User: The target is a glyoxalase-related protein domain-containing protein from Alphaproteobacteria.

Target sequence: MMSTRLSLDTLKKQAKILRQNMADINQPISHSQSLEILAKQKGFKDWNTLHAHIGNQPTPSFEVGQRVSGTYLGQKFTGKLLNVSSIVNTKRYGISVKFDEPVDVITFKSMSNWRTQVKLIVDEDGKTKEKTSNGLPHMLIAPA

Starting antibody Fv, numbered sequentially along each chain: VH: EVQLVESGGGLIQPGGSLRLSCVVSGFSVSESLMSWIRQAPGKGLEWVSVISKNGNTHYADSVKGRFTISRDSSQNTLYLQMNSLRAEDTAVYYCARLFGEGPAWGQGTLVTVSS VL: DIQMTQSPSPLSASVGDRVTITCQASQDVRDDLNWYQQKPGKAPKLLIHDADELYAGVPSRFSGSGSGTDFTFTISSLQPEDIATYYCQQLYDPPYTFGGGTKVEIK

Model: Every structure and binding effect discussed here is a computational prediction, not a measurement.

User: Is heavy K53V/H58K predicted to sacrifice binding strength?

Model: Yes, predicted strength is sacrificed. Both mutations lie in CDR-H2, removing a positive charge at 53 and adding one at 58. Neither the starting design nor this mutant settles into a reliable pose, so contacts cannot explain the loss. The starting design remains the running best.

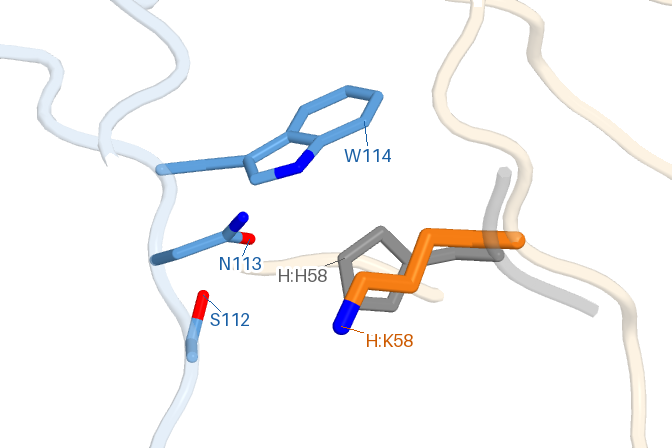
Heavy H58K near target Ser112, Asn113 and Trp114, with the old side chain gray, the new one orange and target residues blue. These views use one predicted model apiece and draw its polar contacts as dashes; only those that persist from model to model count as bonds in the text.

User: Should heavy I51L/N54V with light D31E be considered a gain-of-binding mutant?

Model: No, it is predicted to lose binding against the start. CDR-H2 gets a leucine and trades a polar amide for valine, while an acid in CDR-L1 lengthens. The pose is still uncertain, leaving the cause unknown.

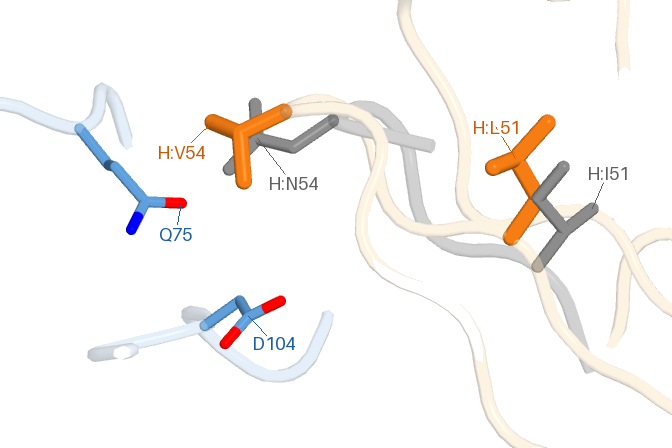
Heavy N54V and I51L with target Gln75 and Asp104.

User: Which direction does predicted binding move with heavy S32Y/L33Y/N56K?

Model: Upward, and this becomes the running best. A credible pose now appears. In CDR-H1, Tyr32 rests against target Glu101. Tyr33 lies against target Glu101, Pro102 and Trp114, hydrogen bonding to the Pro102 backbone and, through its own backbone, to Glu101.

In CDR-H2, Lys56 forms a salt bridge with target Asp104 and hydrogen bonds to the backbone of Ile106, Phe108 and Met111. Aromatic rings suit proline and tryptophan surfaces, and lysine suits an acidic loop, but the credit belongs to the mutations as a group.

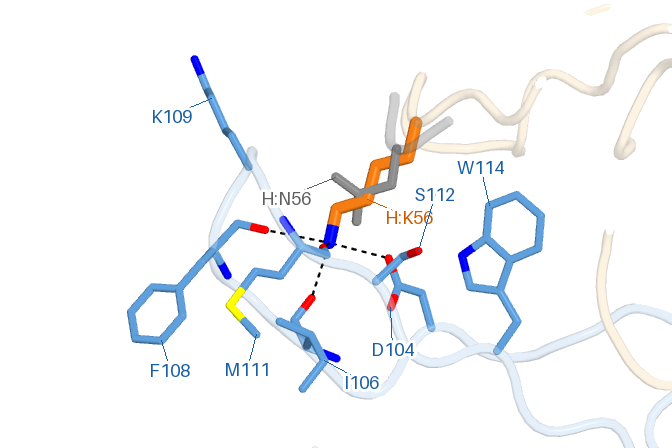
Heavy N56K among target Asp104, Ile106, Phe108, Met111 and Ser112.

User: Does heavy H58Y with light D32S sacrifice predicted strength?

Model: Yes, the predicted loss is large, and the pose becomes unreliable. In the running best, heavy His58 hydrogen bonds to target Ser112 and touches Trp114. Light Asp32, in CDR-L1, pairs with target Lys98 and hydrogen bonds to Thr116. Serine cannot supply that charge, and tyrosine may be too bulky at 58; either could be responsible.

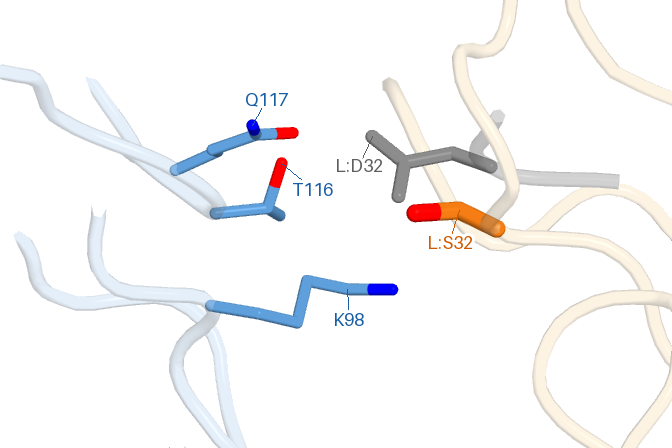
Light D32S beside target Lys98, Thr116 and Gln117.

User: Should heavy S52T with light Y92F/Y96R count as gaining binding?

Model: No, it is predicted to bind far more weakly and has no dependable pose. Heavy Ser52 sits against target Trp114, which both CDR-L3 tyrosines also graze. An added methyl at 52 may crowd that ring, or arginine may be unwelcome at 96, but the effects are not separated.

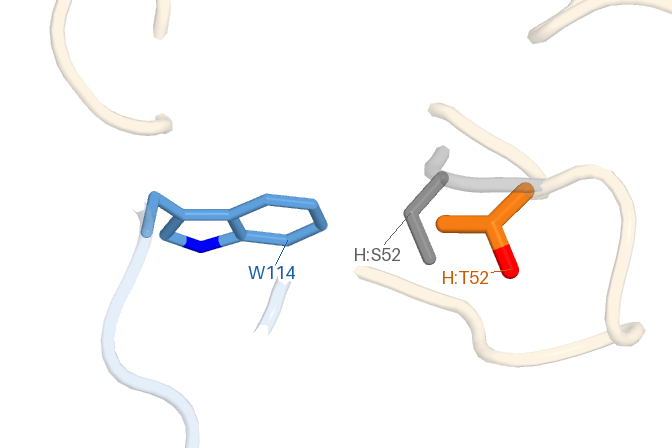
Heavy S52T next to target Trp114.

User: Which way does predicted binding go with heavy E101D and light Y92E?

Model: Sharply downward, with the pose no longer trustworthy. Heavy Glu101, in CDR-H3, has no consistent target contact in the running best, and light Tyr92 only brushes target Trp114 and Thr116. Such faint contacts do not explain so large a drop.

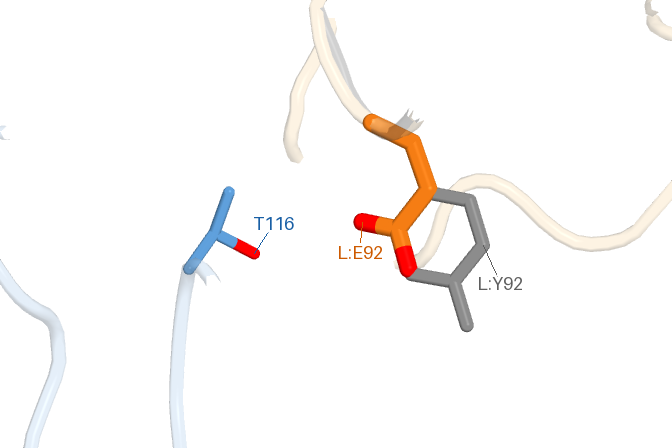
Light Y92E near target Thr116, with the mutant laid onto the earlier design's pose.

User: Is heavy Y32F/S52L/K56R expected to sacrifice binding strength?

Model: Yes, predicted strength falls greatly, and no clear pose remains. Position 32 loses its hydroxyl beside target Glu101. Arginine keeps the charge at 56, but its broad tip may not fit the target loop as lysine does. Leucine is also another larger residue at 52, hinting that space beside target Trp114 is limited.

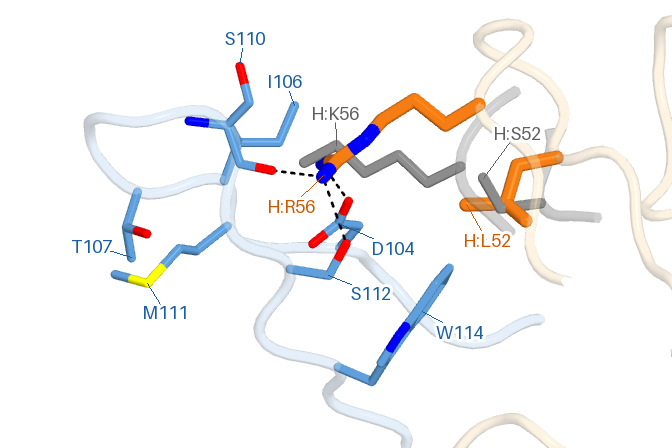
Heavy K56R and S52L with target Asp104, Met111, Ser112 and Trp114.

User: Should heavy K56N/H58K be considered a gain-of-binding mutant?

Model: No, predicted binding is about neutral, so the running best stands. Asn56 gives up the salt bridge and the bonds to the target backbone, making just a hydrogen bond to target Asp104. Lys58 touches target Trp114 as histidine does and bonds to the Ser112 backbone. Heavy Tyr32 also loses contact with target Glu101.

The pose thus survives without Lys56. Either its many contacts matter less than they appear to, or Lys58 compensates.

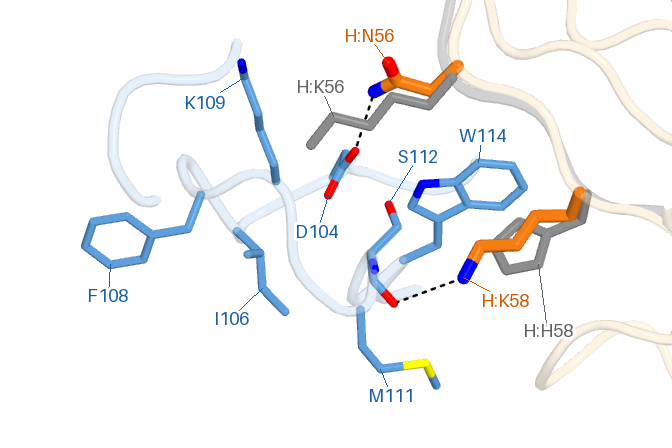
Heavy K56N and H58K with target Asp104, Ser112 and Trp114.

User: Which direction does predicted binding take with heavy K56M and light E53W?

Model: Far downward, without a reliable pose. Methionine has roughly lysine's reach but, unlike lysine or asparagine, offers target Asp104 no hydrogen bond. In CDR-L2, tryptophan removes the salt bridge from Glu53 to target Lys80. Both mutations leave a charged target residue without its polar partner, a plausible cause.

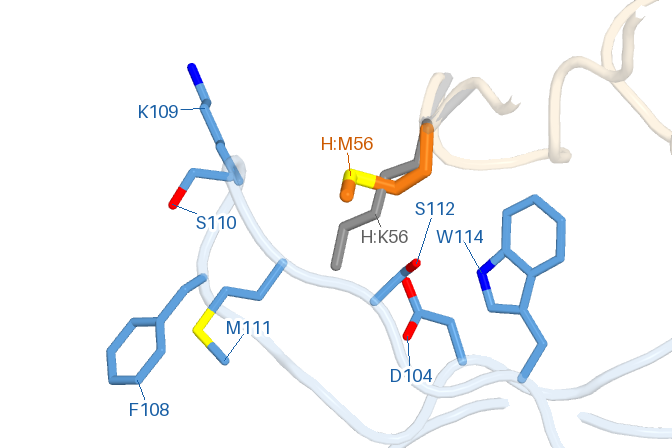
Heavy K56M near target Asp104, Met111 and Ser112, laid onto the earlier design's pose.

User: Does light D50Y/Y96M sacrifice predicted binding strength?

Model: Yes, the predicted sacrifice is large, and the pose turns uncertain. Asp50, in CDR-L2, forms a salt bridge with target Lys98, and a bulky ring may fit poorly there. Methionine at 96 meanwhile replaces a tyrosine that skims target Pro102 and Trp114. The blame cannot be divided.

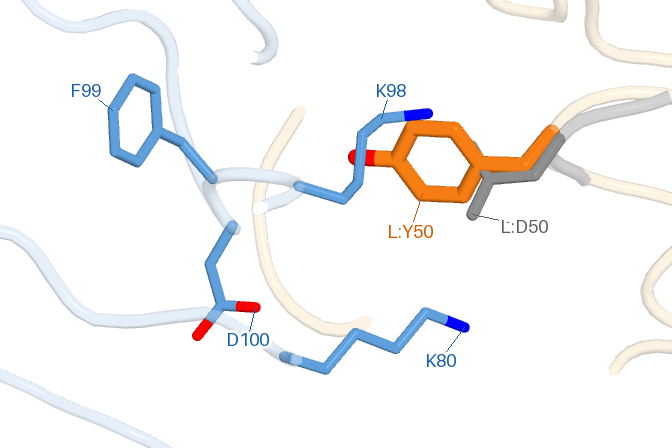
Light D50Y near target Lys80, Lys98 and Asp100, laid onto the earlier design's pose.

User: Should light R30K/D50N be considered a gain-of-binding mutant?

Model: Yes, it is predicted to gain binding and becomes the running best. In CDR-L1, Lys30 rests against target Gln117, which arginine only grazes. Asn50 replaces the salt bridge to target Lys98 with a hydrogen bond. Position 50 therefore seems not to need a charge, perhaps because light Asp32 already supplies one. Either mutation could drive the gain.

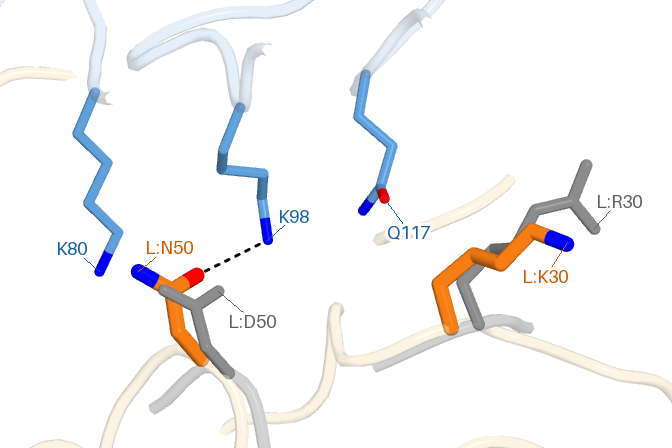
Light D50N and R30K with target Lys80, Lys98 and Gln117.

User: Which way does predicted binding move with heavy Y33R/V50A and light Y96D?

Model: Steeply downward, and no convincing pose is left. Heavy Tyr33, heavy Val50 and light Tyr96 all touch target Trp114, the last only faintly. Swapping both rings for charged groups and shrinking the valine probably strips away that tryptophan's nonpolar surroundings.

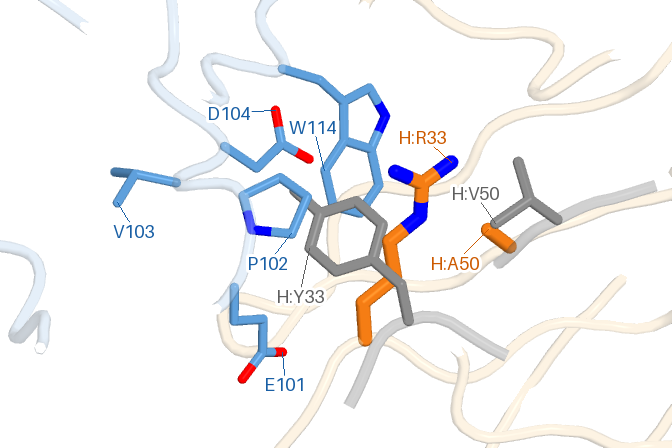
Heavy Y33R and V50A with target Glu101, Pro102 and Trp114.

User: Is heavy H58K with light Y92H predicted to sacrifice strength?

Model: No, predicted strength improves, making this the running best. Lys58 keeps histidine's hydrogen bond to target Ser112 and its contact with Trp114. Light His92 brushes target Trp114 and Thr116, much as tyrosine brushes Thr116. These similar contacts do not explain the gain. H58K also appears in a weaker and a neutral mutant, so it cannot take the credit alone.

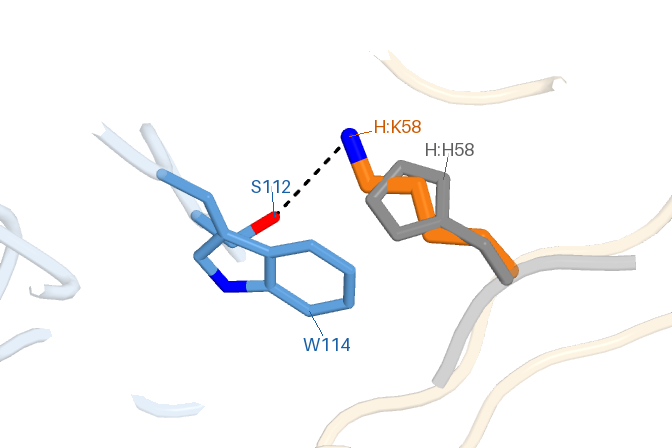
Heavy H58K beside target Ser112 and Trp114.

User: Should heavy K53R/G102R count as a gain-of-binding mutant?

Model: Yes, it gains predicted binding and takes over as the running best. Arg53 gives up lysine's salt bridge to target Glu101, instead lying against that residue and hydrogen bonding to the target Lys76 backbone. Arg102, in CDR-H3, makes no lasting target contact, just like the glycine it replaces.

Next door, heavy Glu101 gains a salt bridge to target Arg67, though it also nears the like-charged target Asp100. Heavy Tyr33 regains its backbone bond to target Glu101, while heavy Lys56 leaves target Lys109. Some of the benefit may therefore come indirectly, from loops settling differently.

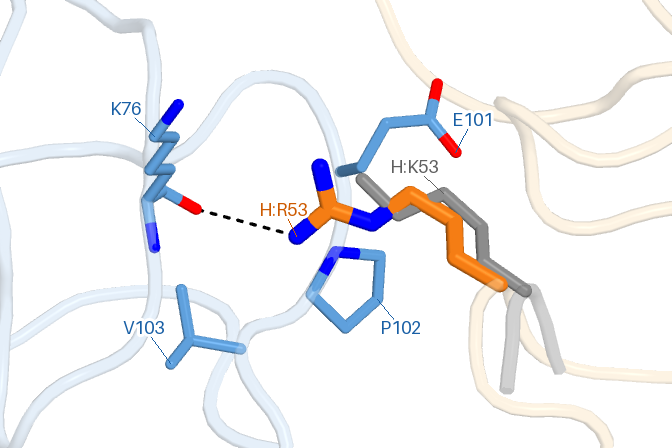
Heavy K53R with target Lys76, Glu101 and Pro102.

User: Which direction does predicted binding move with heavy F99K and light E53W?

Model: Strongly downward, with no dependable pose. Phe99, in CDR-H3, lies on target Glu101 and Pro102. Lysine might seem suited to the glutamate, but it lacks a flat face for the proline. Light E53W again removes the salt bridge to target Lys80. Both mutants carrying it fare badly, which casts suspicion on it without isolating it.

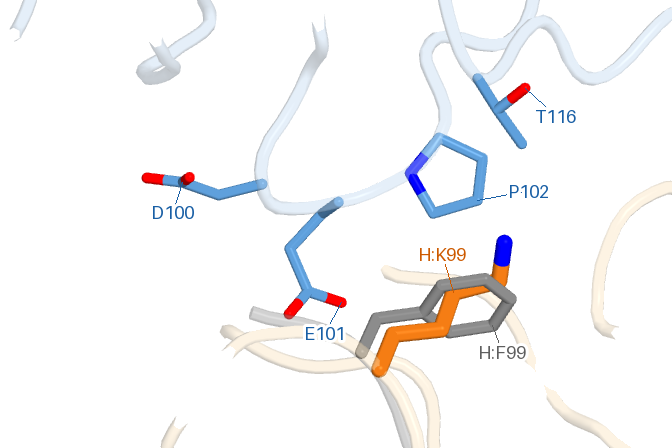
Heavy F99K near target Asp100, Glu101 and Pro102, laid onto the earlier design's pose.

User: Does heavy Y33F with light L91F sacrifice predicted strength?

Model: Yes, predicted strength drops greatly, although the pose holds. Phe33 still touches target Pro102 and Trp114 and keeps its backbone bond to Glu101. It loses the packing against Glu101 and, lacking a hydroxyl, the bond to the Pro102 backbone. In CDR-L3, Phe91 presses on target Lys98, whereas leucine only grazes Thr116.

Heavy Lys58 also loses its bond to target Ser112, while heavy Lys56 regains contact with target Lys109. The missing hydroxyl is a likely cost, but Phe91 could also disturb the polar groups around Lys98.

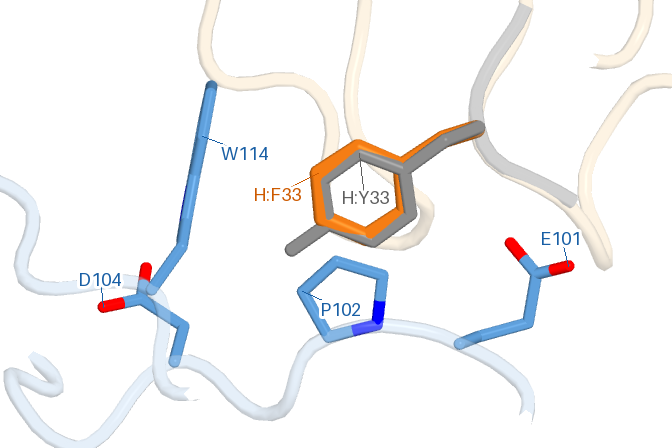
Heavy Y33F with target Glu101, Pro102 and Trp114.

User: Should heavy Y33R/V50I with light N50L be considered a gain-of-binding mutant?

Model: No, it loses a great deal of predicted binding, and its pose is unreliable. Arginine again removes the ring at heavy 33, isoleucine adds bulk beside target Trp114, and leucine cannot hydrogen bond to target Lys98 as light Asn50 does. Any of these could contribute.

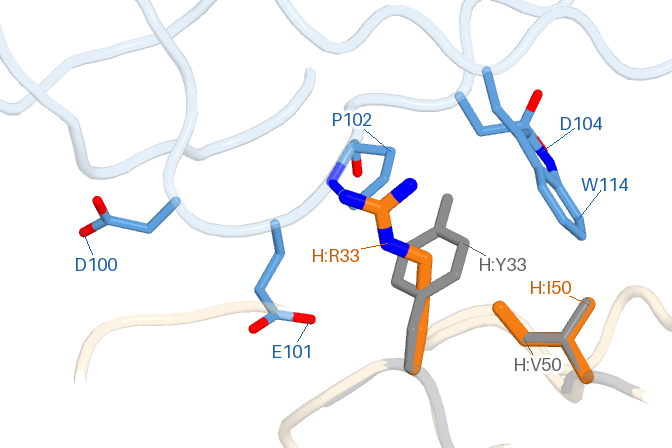
Heavy Y33R and V50I near target Glu101, Pro102 and Trp114, laid onto the earlier design's pose.

User: Which design is best overall?

Model: The one carrying heavy S32Y/L33Y/K53R/N56K/H58K/G102R and light R30K/D50N/Y92H. It is predicted to bind far better than the start, with moderate confidence in the modelled interface.

Its sequence is: VH: EVQLVESGGGLIQPGGSLRLSCVVSGFSVSEYYMSWIRQAPGKGLEWVSVISRNGKTKYADSVKGRFTISRDSSQNTLYLQMNSLRAEDTAVYYCARLFGERPAWGQGTLVTVSS VL: DIQMTQSPSPLSASVGDRVTITCQASQDVKDDLNWYQQKPGKAPKLLIHNADELYAGVPSRFSGSGSGTDFTFTISSLQPEDIATYYCQQLHDPPYTFGGGTKVEIK

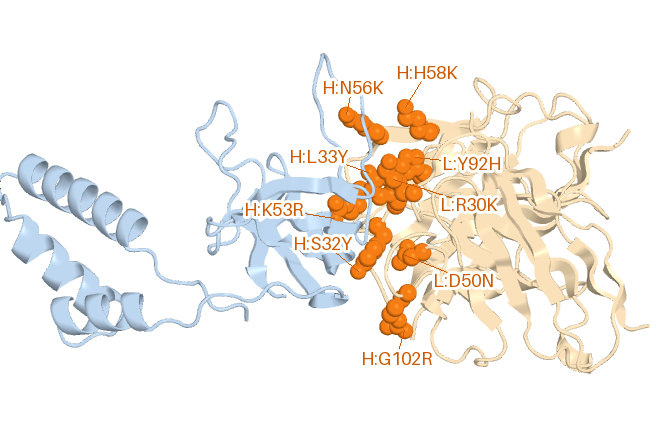
The whole final complex, with the target pale blue, the binder pale orange and side chains that differ from the start as orange spheres.

User: What does this target want from a binder?

Model: The predictions favor close packing around loop residues Glu101, Pro102 and Trp114, bordered by polar partners. Heavy Tyr33 is central, offering both a ring and a hydroxyl, with heavy Tyr32 and Phe99 adding aromatic contact. Compact heavy Val50 and Ser52, plus light Pro94, surround Trp114.

Target Asp104 suits hydrogen bond donors, supplied by heavy Asn54 and Lys56, with asparagine tolerated at 56 alongside Lys58. Heavy Lys58 reaches target Ser112, and heavy Arg53 the target Lys76 backbone.

The basic residues on the target's strands favor acids or small polar groups: light Asp31, Asp32 and Asn50 for Lys98, light Glu53 for Lys80, and heavy Glu101 for Arg67. Light Lys30 adds contact with target Gln117.

The predictions argue against replacing heavy Tyr33, enlarging heavy 52, resizing heavy 50, replacing light Tyr96, or putting hydrophobic side chains opposite target Asp104, Lys80 and Lys98. Because every mutant combines mutations, these preferences are inferred from patterns rather than isolated effects.